# Mutations in a minibinder against a bacterial alpha/beta hydrolase

The starting design is a helical minibinder of 93 residues that lays its second helix across the loops and helices of a bacterial alpha/beta hydrolase. All structures are modelled, and every effect on binding comes from a computed score rather than a measurement.

Target sequence: MTKNTLFIQAGGDGGYEADEKLVASLQKELGTDYKVHYPRLASDEDLPDFGWPQQIGKEIHSITGELTLVAHSLGASMLLKCLSENRFEKDIKGIFLMAAPFWSGDENWKQGLKLNQGFENKLPENVPLFLYHCRDDEEVPFSHLSIYRQKLPKATVRETESGGHQFNNDLSEVAEDIRSQ

Starting design: MRKKYQKRMDELLKELHEAQVRNKKGLLSDEDREILFFIKIGKRMSPKILIKYEKEIEKFFERAIKEAHPESAKVLKEIYSLFLKFIEEEKKQ

Co-folded model of the target and the binder:
Amino acid sequence: MTKNTLFIQAGGDGGYEADEKLVASLQKELGTDYKVHYPRLASDEDLPDFGWPQQIGKEIHSITGELTLVAHSLGASMLLKCLSENRFEKDIKGIFLMAAPFWSGDENWKQGLKLNQGFENKLPENVPLFLYHCRDDEEVPFSHLSIYRQKLPKATVRETESGGHQFNNDLSEVAEDIRSQ
Amino acid sequence: MRKKYQKRMDELLKELHEAQVRNKKGLLSDEDREILFFIKIGKRMSPKILIKYEKEIEKFFERAIKEAHPESAKVLKEIYSLFLKFIEEEKKQ
């Protein structure tokens, strides 16, 4: 019986291509018992959230059966936005977020990307949540992990000394955590 | 044009990070790094948002270049030049 994993890309077409290596690593480490779904997300330049929360919701609905959710970078914050603003009749086995940006402050350019106040109370109940971040991340400051840790005290946090924003294209630790759920 | 711009931007952001790691003074704040990340994803996803906030982004570059370590400032100047070219081209569309 094949287990389904949905991988949500980093921002834009460049993020899709860059994350192909992450998906390949994840699929390899998970083995043939898992199918990693890697849809390309289209971006609507006129929407402040690029239309991503709605598209992520559609992808979740399109996969039948048990589902694990994996997301990288912008995709991780947009998955949280999607899950906190919608309810799903899915058996979500776990949520695995890599290098998630936390958008805070009053700057106008951030407003469409922000999670609503209280989002932590609107996530799927009793679903394991994992946060991964490399200390040497050159794109999303490592300090964002501390913000998520404070807001999500039940989350499992995995800090890595090095690996950059792309985790050196090695998702063996993520795969091990997925298998343990 | 967007692909060539994106590739060069990725190279420069990596160079900037390496310069930050090598130096103890003139480091970019976490807030500065958030703006640079926004510029990166905006070029890929929403050029119109970058145009809308052009003046705020220009203020960031002017301050960051002045305050950064010389190695970082050199890379920031290249990033700023690339941003200005990108914005000019997008305004013609």
């Amino acid at each position: 019986m094949t287990k389904n994993t949905l991988f949500i890309q980093a921002g834009g077409d460049g993020g899709y291509e860059a994350d192909e290596k992450l998906v390949a690593s994840l699929q390899k480490e998970l083995g043939t018992d898992y199918k990693v779904h890697y849809p390309r997300l289209a971006s609507d330049e006129d929407l402040p959230d690029f239309g991503w929360p709605q598209q992520i919701g559609k992808e979740i609905h399109s996969i039948t059966g048990e589902l694990t959710l994996v997301a990288h970078s912008l995709g991780a914050s947009m998955l949280l936005k999607c899950l906190s603003e919608n309810r799903f009749e899915k058996d979500i086995k776990g949520i695995f977020l890599m290098a998630a940006p936390f958008w805070s402050g009053d700057e106008n350019w951030k407003q469409g990307l922000k999670l609503n106040q209280g989002f932590e109370n609107k996530l799927p109940e009793n679903v394991p949540l994992f946060l991964y971040h490399c200390r040497d991340d050159e794109e999303v400051p490592f300090s964002h992990l501390s913000i998520y840790r404070q807001k999500l005290p039940k989350a499992t946090v995995r800090e890595t000394e090095s690996g950059g924003h792309q985790f050196n294209n090695d998702l063996s630790e993520v795969a091990e955590d997925i298998r343990s759920q | 044009m967007r692909k060539k711009y994106q590739k060069r931007m990725d190279e420069l952001l990596k160079e900037l990070h390496e310069a930050q790691v090598r130096n103890k003074k003139g480091l970019l704040s976490d807030e500065d790094r958030e703006i640079l990340f926004f510029i990166k994803i905006g070029k890929r996803m929403s050029p119109k948002i970058l145009i809308k906030y052009e003046k705020e982004i220009e203020k960031f570059f002017e301050r960051a270049i002045k305050e950064a370590h010389p190695e970082s400032a050199k890379v920031l100047k290249e990033i700023y030049s690339l941003f200005l070219k990108f914005i000019e081209e997008e305004k013609k569309q």

On binder helix 2, I35, F37, F38, I41 and M45 cover a hydrophobic patch that includes target F50, L74, W103 and W109. Around it, binder R2, E34, K40 and K48 form salt bridges with target E45, K110, E139 and D46, respectively. Each mutant is made from and compared with the reference, the best design so far.

## F38->L/S46->K

Computed binding goes down with F38->L/S46->K. The leucine still meets target W109, but the lysine, in the loop after helix 2, loses serine's hydrogen bond to the target E45 backbone and its contact with target F50. Either mutation could be responsible, and neither is kept.

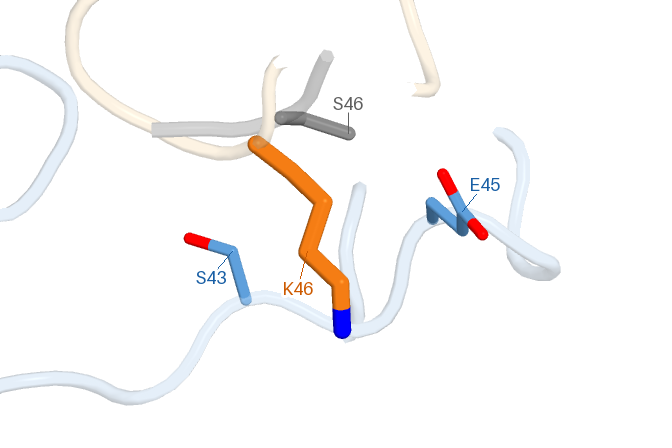
S46->K near target S43 and E45, with the old binder overlaid on the new pose, the old side chain gray, the new orange and target residues blue. The close-ups each come from a single predicted structure, whose polar contacts are dashed; the discussion ignores those that don't recur across predictions.

## D30->R

The D30->R mutant is far inferior by the score. On helix 2, aspartate rests against target P141 and hydrogen-bonds to target S143, whereas arginine bonds to target S104. Binder R33 and E34 also lose hydrogen bonds, suggesting that the long, positive side chain disturbs a polar network. D30 stays.

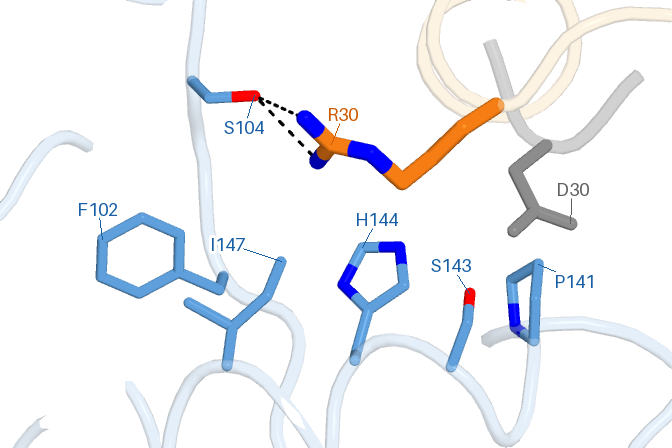
D30->R among target S104, P141, S143 and H144.

## M45->N/I49->L

With M45->N/I49->L, computed binding goes up sharply. At the end of helix 2, methionine touches target G11, G12, S43, F50, W52 and L74. Asparagine keeps only S43 and F50 but adds a hydrogen bond to that serine, which may suit this loop surface better than bulk. On helix 3, isoleucine grazes target F50, while leucine lightly meets target P48 and W109 too. The two contributions cannot be separated, and both mutations enter the reference.

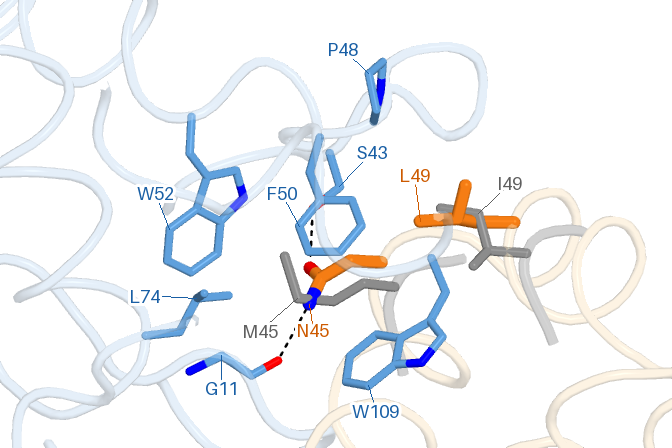
M45->N/I49->L with target S43, P48, F50, W52 and W109.

## Q6->I

Q6->I is superior by the score and is carried forward. Glutamine on helix 1 lies against target D13, while isoleucine has no lasting target contact. The benefit may be indirect: binder F38 gains contact with target L113, and binder Y53 hydrogen-bonds to the target N108 backbone.

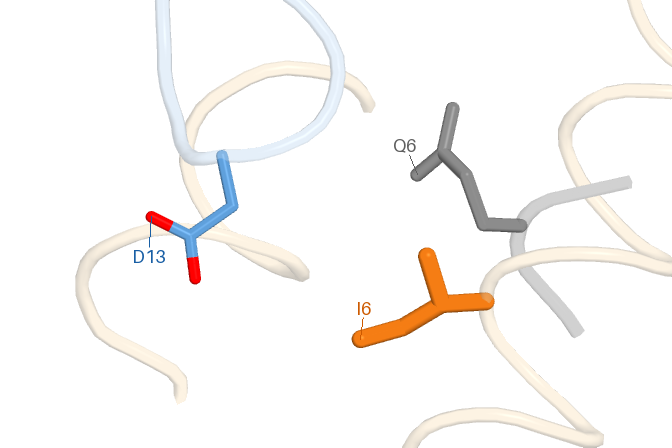
Q6->I beside target D13.

## D10->K

D10->K leaves computed binding about level and is not retained. Aspartate on helix 1 has no stable target partner; lysine forms a salt bridge with target E139 and a hydrogen bond with target Q166. Packing lost at binder I35, F38 and N45 may offset these gains.

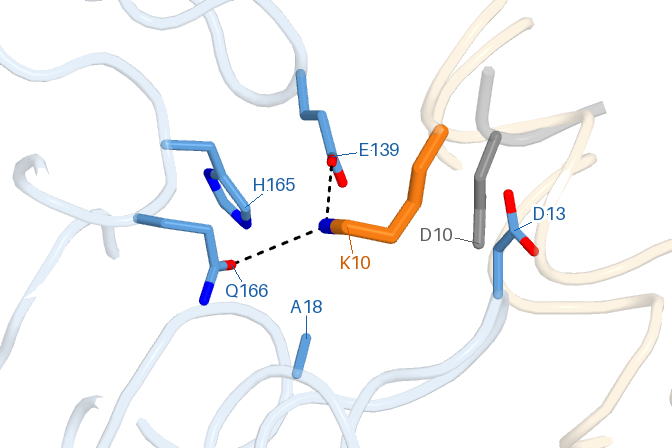
D10->K near target D13, E139 and Q166, with the old binder overlaid on the new pose.

## M9->Y

The M9->Y mutant scores much like the reference, which stands. Neither side chain at this helix 1 position engages the target steadily, consistent with the neutral result, although contacts shift at binder E34 and I41.

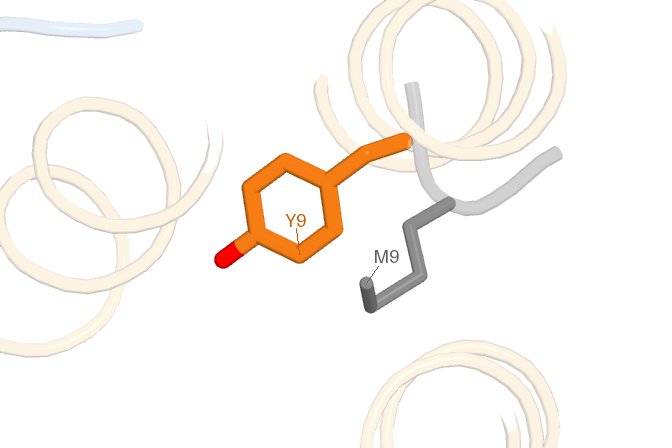
M9->Y, with no target residue near enough to draw.

## E34->W/R44->H

Computed binding goes down steeply for E34->W/R44->H, and both helix 2 mutations are discarded. Tryptophan lies against target P101, F102, W103 and H144, but gives up glutamate's salt bridge to target K110 and hydrogen bond to target H144. Histidine only skims target G12, where arginine rests. The added packing may be a poor exchange for the charge pair, though the histidine could also contribute.

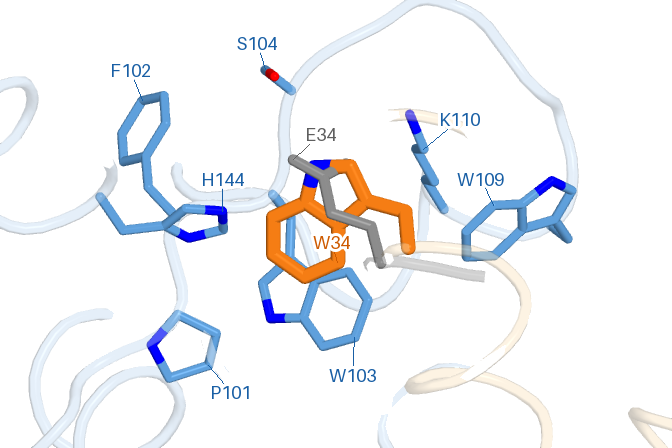
E34->W among target P101, F102, W103, K110 and H144.

## I35->V/I41->V

I35->V/I41->V makes little difference to the score and is not adopted. Both helix 2 side chains lose a carbon but remain branched and hydrophobic, which apparently suffices. Binder V35 still meets target W109, while binder V41 keeps target F50 and L74 and trades target W103 for G11.

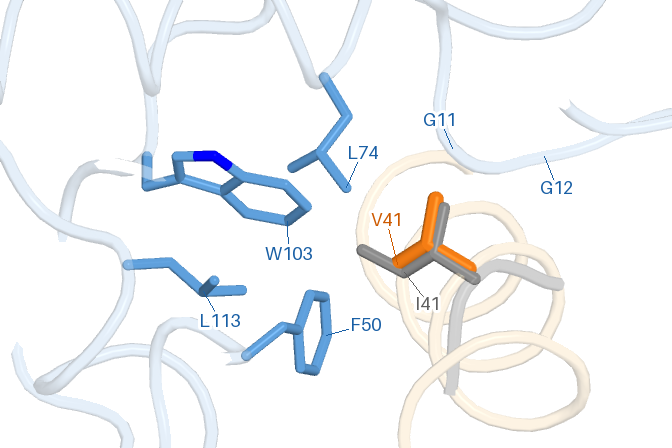
I41->V near target G11, F50, L74 and W103.

## N45->S/Y53->L

N45->S/Y53->L is far inferior by the score and is dropped. Serine preserves the hydrogen bond to target S43 and adds one to the target G12 backbone. On helix 3, leucine retains target W109 but loses tyrosine's packing and backbone hydrogen bond with target N108. That loss is a plausible cause, but it is not isolated, and binder E34 also parts from target H144.

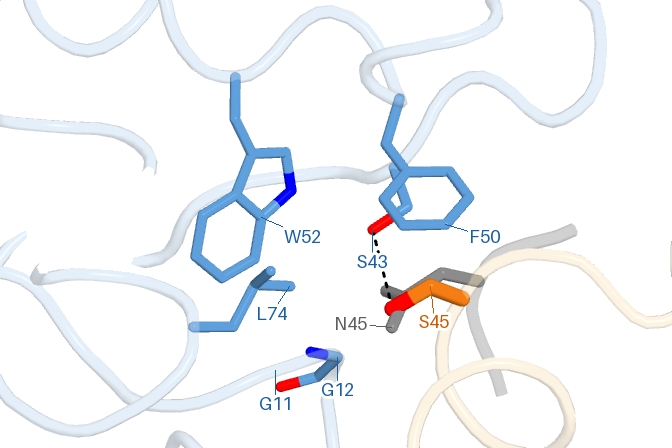
N45->S with target G12, S43 and F50.

## V21->K/R44->Q

Computed binding holds about steady with V21->K/R44->Q, so the reference is unchanged. Position 21 on helix 1 has no persistent target contact either way. Glutamine loses arginine's contact with target G12 and only brushes target G11 and G14, suggesting that the arginine is dispensable.

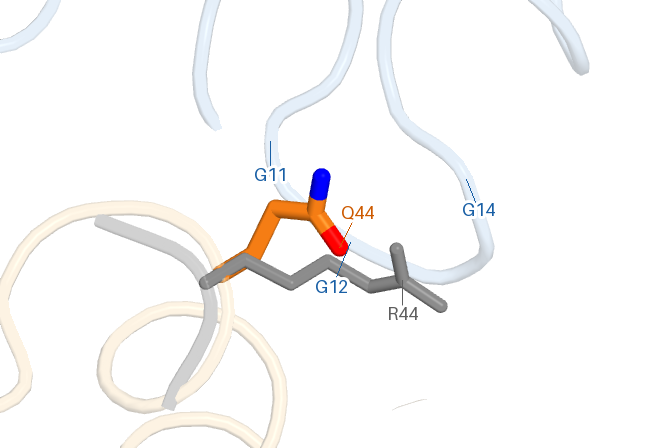
R44->Q beside target G11, G12 and G14.

## F38->R

F38->R sends computed binding down and is rejected. Arginine keeps phenylalanine's contacts with target W109 and L113, adds target W103 and K110, and hydrogen-bonds to the W109 backbone. Placing a positive charge among hydrophobic groups and beside a lysine may cost more than these contacts return. Binder S46 also loses its hold on target E45.

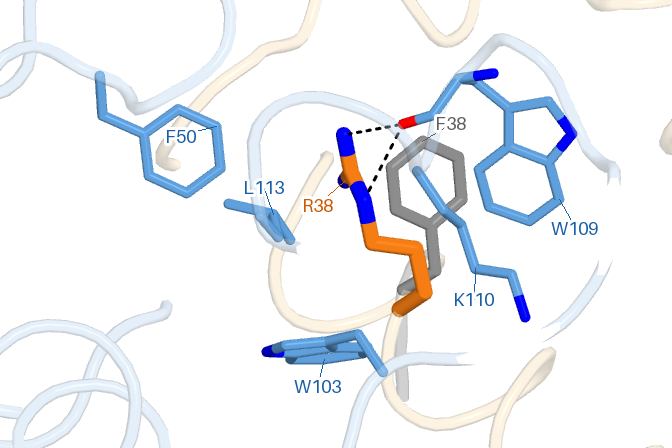
F38->R among target W103, W109, K110 and L113.

## I41->V

Alone, I41->V is about equal to the reference by the score and is not kept. Valine again exchanges target W103 for G11 while retaining target F50 and L74, so this site appears to tolerate a slightly smaller hydrophobic residue.

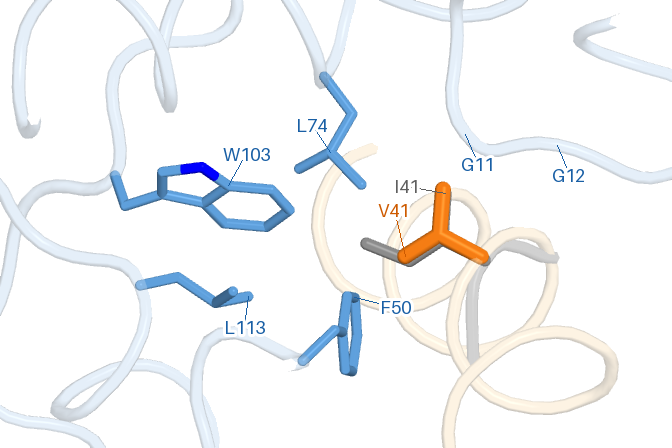
I41->V with target G11, F50, L74 and W103.

## I35->V/K85->S

The score hardly moves for I35->V/K85->S, and the reference remains. Valine here has only a glancing contact with target W109, which isoleucine meets more fully. On helix 4, neither lysine nor serine holds a target contact. New interactions, including a salt bridge from binder K3 to target E17, may balance the looser packing.

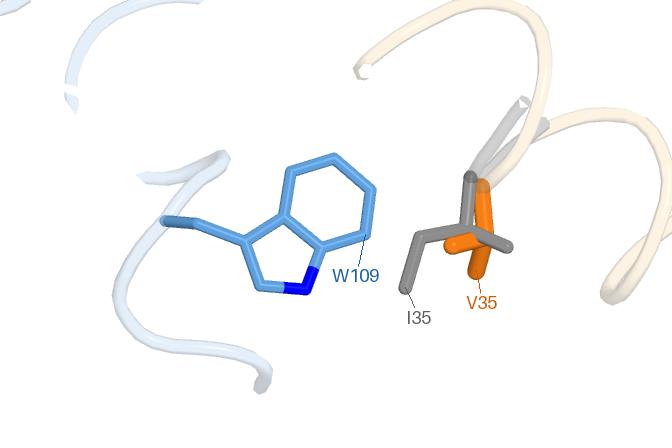
I35->V beside target W109.

## F38->Y/P47->A

F38->Y/P47->A is inferior by the score and is set aside. Tyrosine meets target W109 and L113 as phenylalanine does, while alanine at the start of helix 3 largely loses proline's contact with target E45. Either a hydroxyl in hydrophobic surroundings or the loss of proline's packing and rigidity could explain the decline.

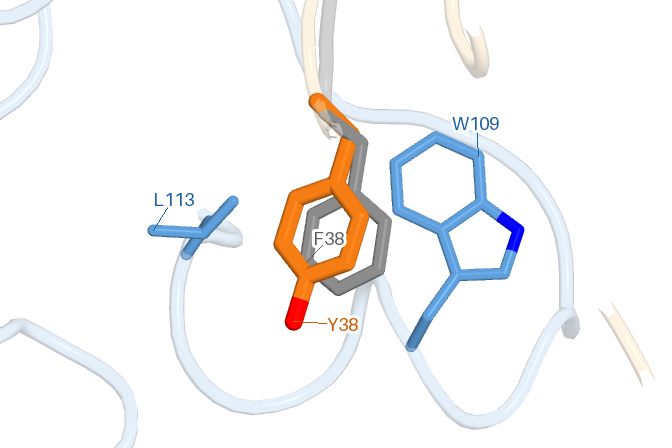
F38->Y against target W109 and L113.

## L49->I/E56->N

With L49->I/E56->N on helix 3, computed binding is essentially unchanged, and neither mutation is adopted. Isoleucine keeps target P48 but loses target F50, while asparagine settles against target W109, which glutamate scarcely reaches. This tolerated reversal hints that M45->N drives the earlier gain, although E56->N could mask a loss.

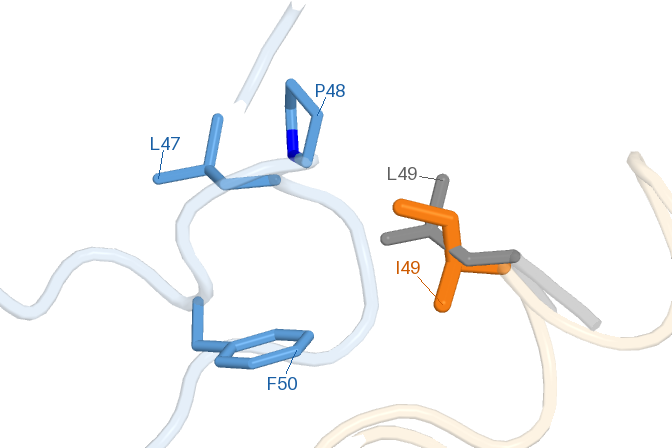
L49->I near target L47, P48 and F50.

## Q6->I/M45->N/I49->L

The best design overall carries Q6->I/M45->N/I49->L. It is far superior to the start by the score, and its interface is predicted with confidence.

Final design: MRKKYIKRMDELLKELHEAQVRNKKGLLSDEDREILFFIKIGKRNSPKLLIKYEKEIEKFFERAIKEAHPESAKVLKEIYSLFLKFIEEEKKQ

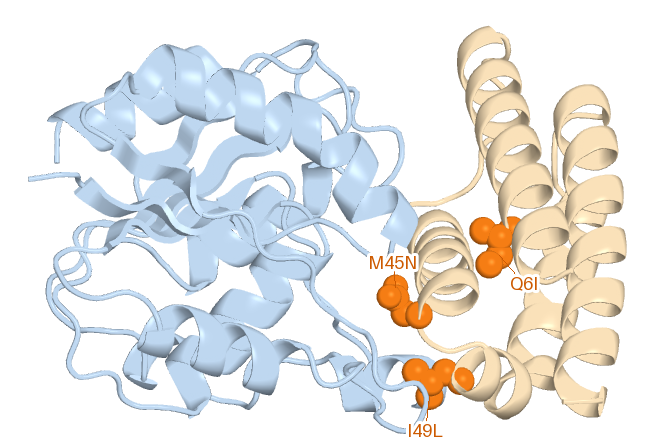
The final complex, with the target pale blue, the binder pale orange and the side chains from Q6->I/M45->N/I49->L as orange spheres.

The predictions favor a hydrophobic face on binder helix 2 against target F50, L74, W103, W109 and L113. Phenylalanine is preferred at binder position 38, beside the untested F37, while positions 35 and 41 accept isoleucine or valine. They also favor a compact hydrogen-bonding asparagine at 45 together with leucine at 49, and isoleucine over glutamine at 6.

Around this core, the preferred designs keep binder D30 at target S143, binder E34 at target K110, binder S46 and P47 at target E45, and binder Y53 at target N108. Of these, only D30 is tested alone. The predictions disfavor arginine at 30 or 38, and combinations that sacrifice these surrounding interactions, even when new contacts form in their place.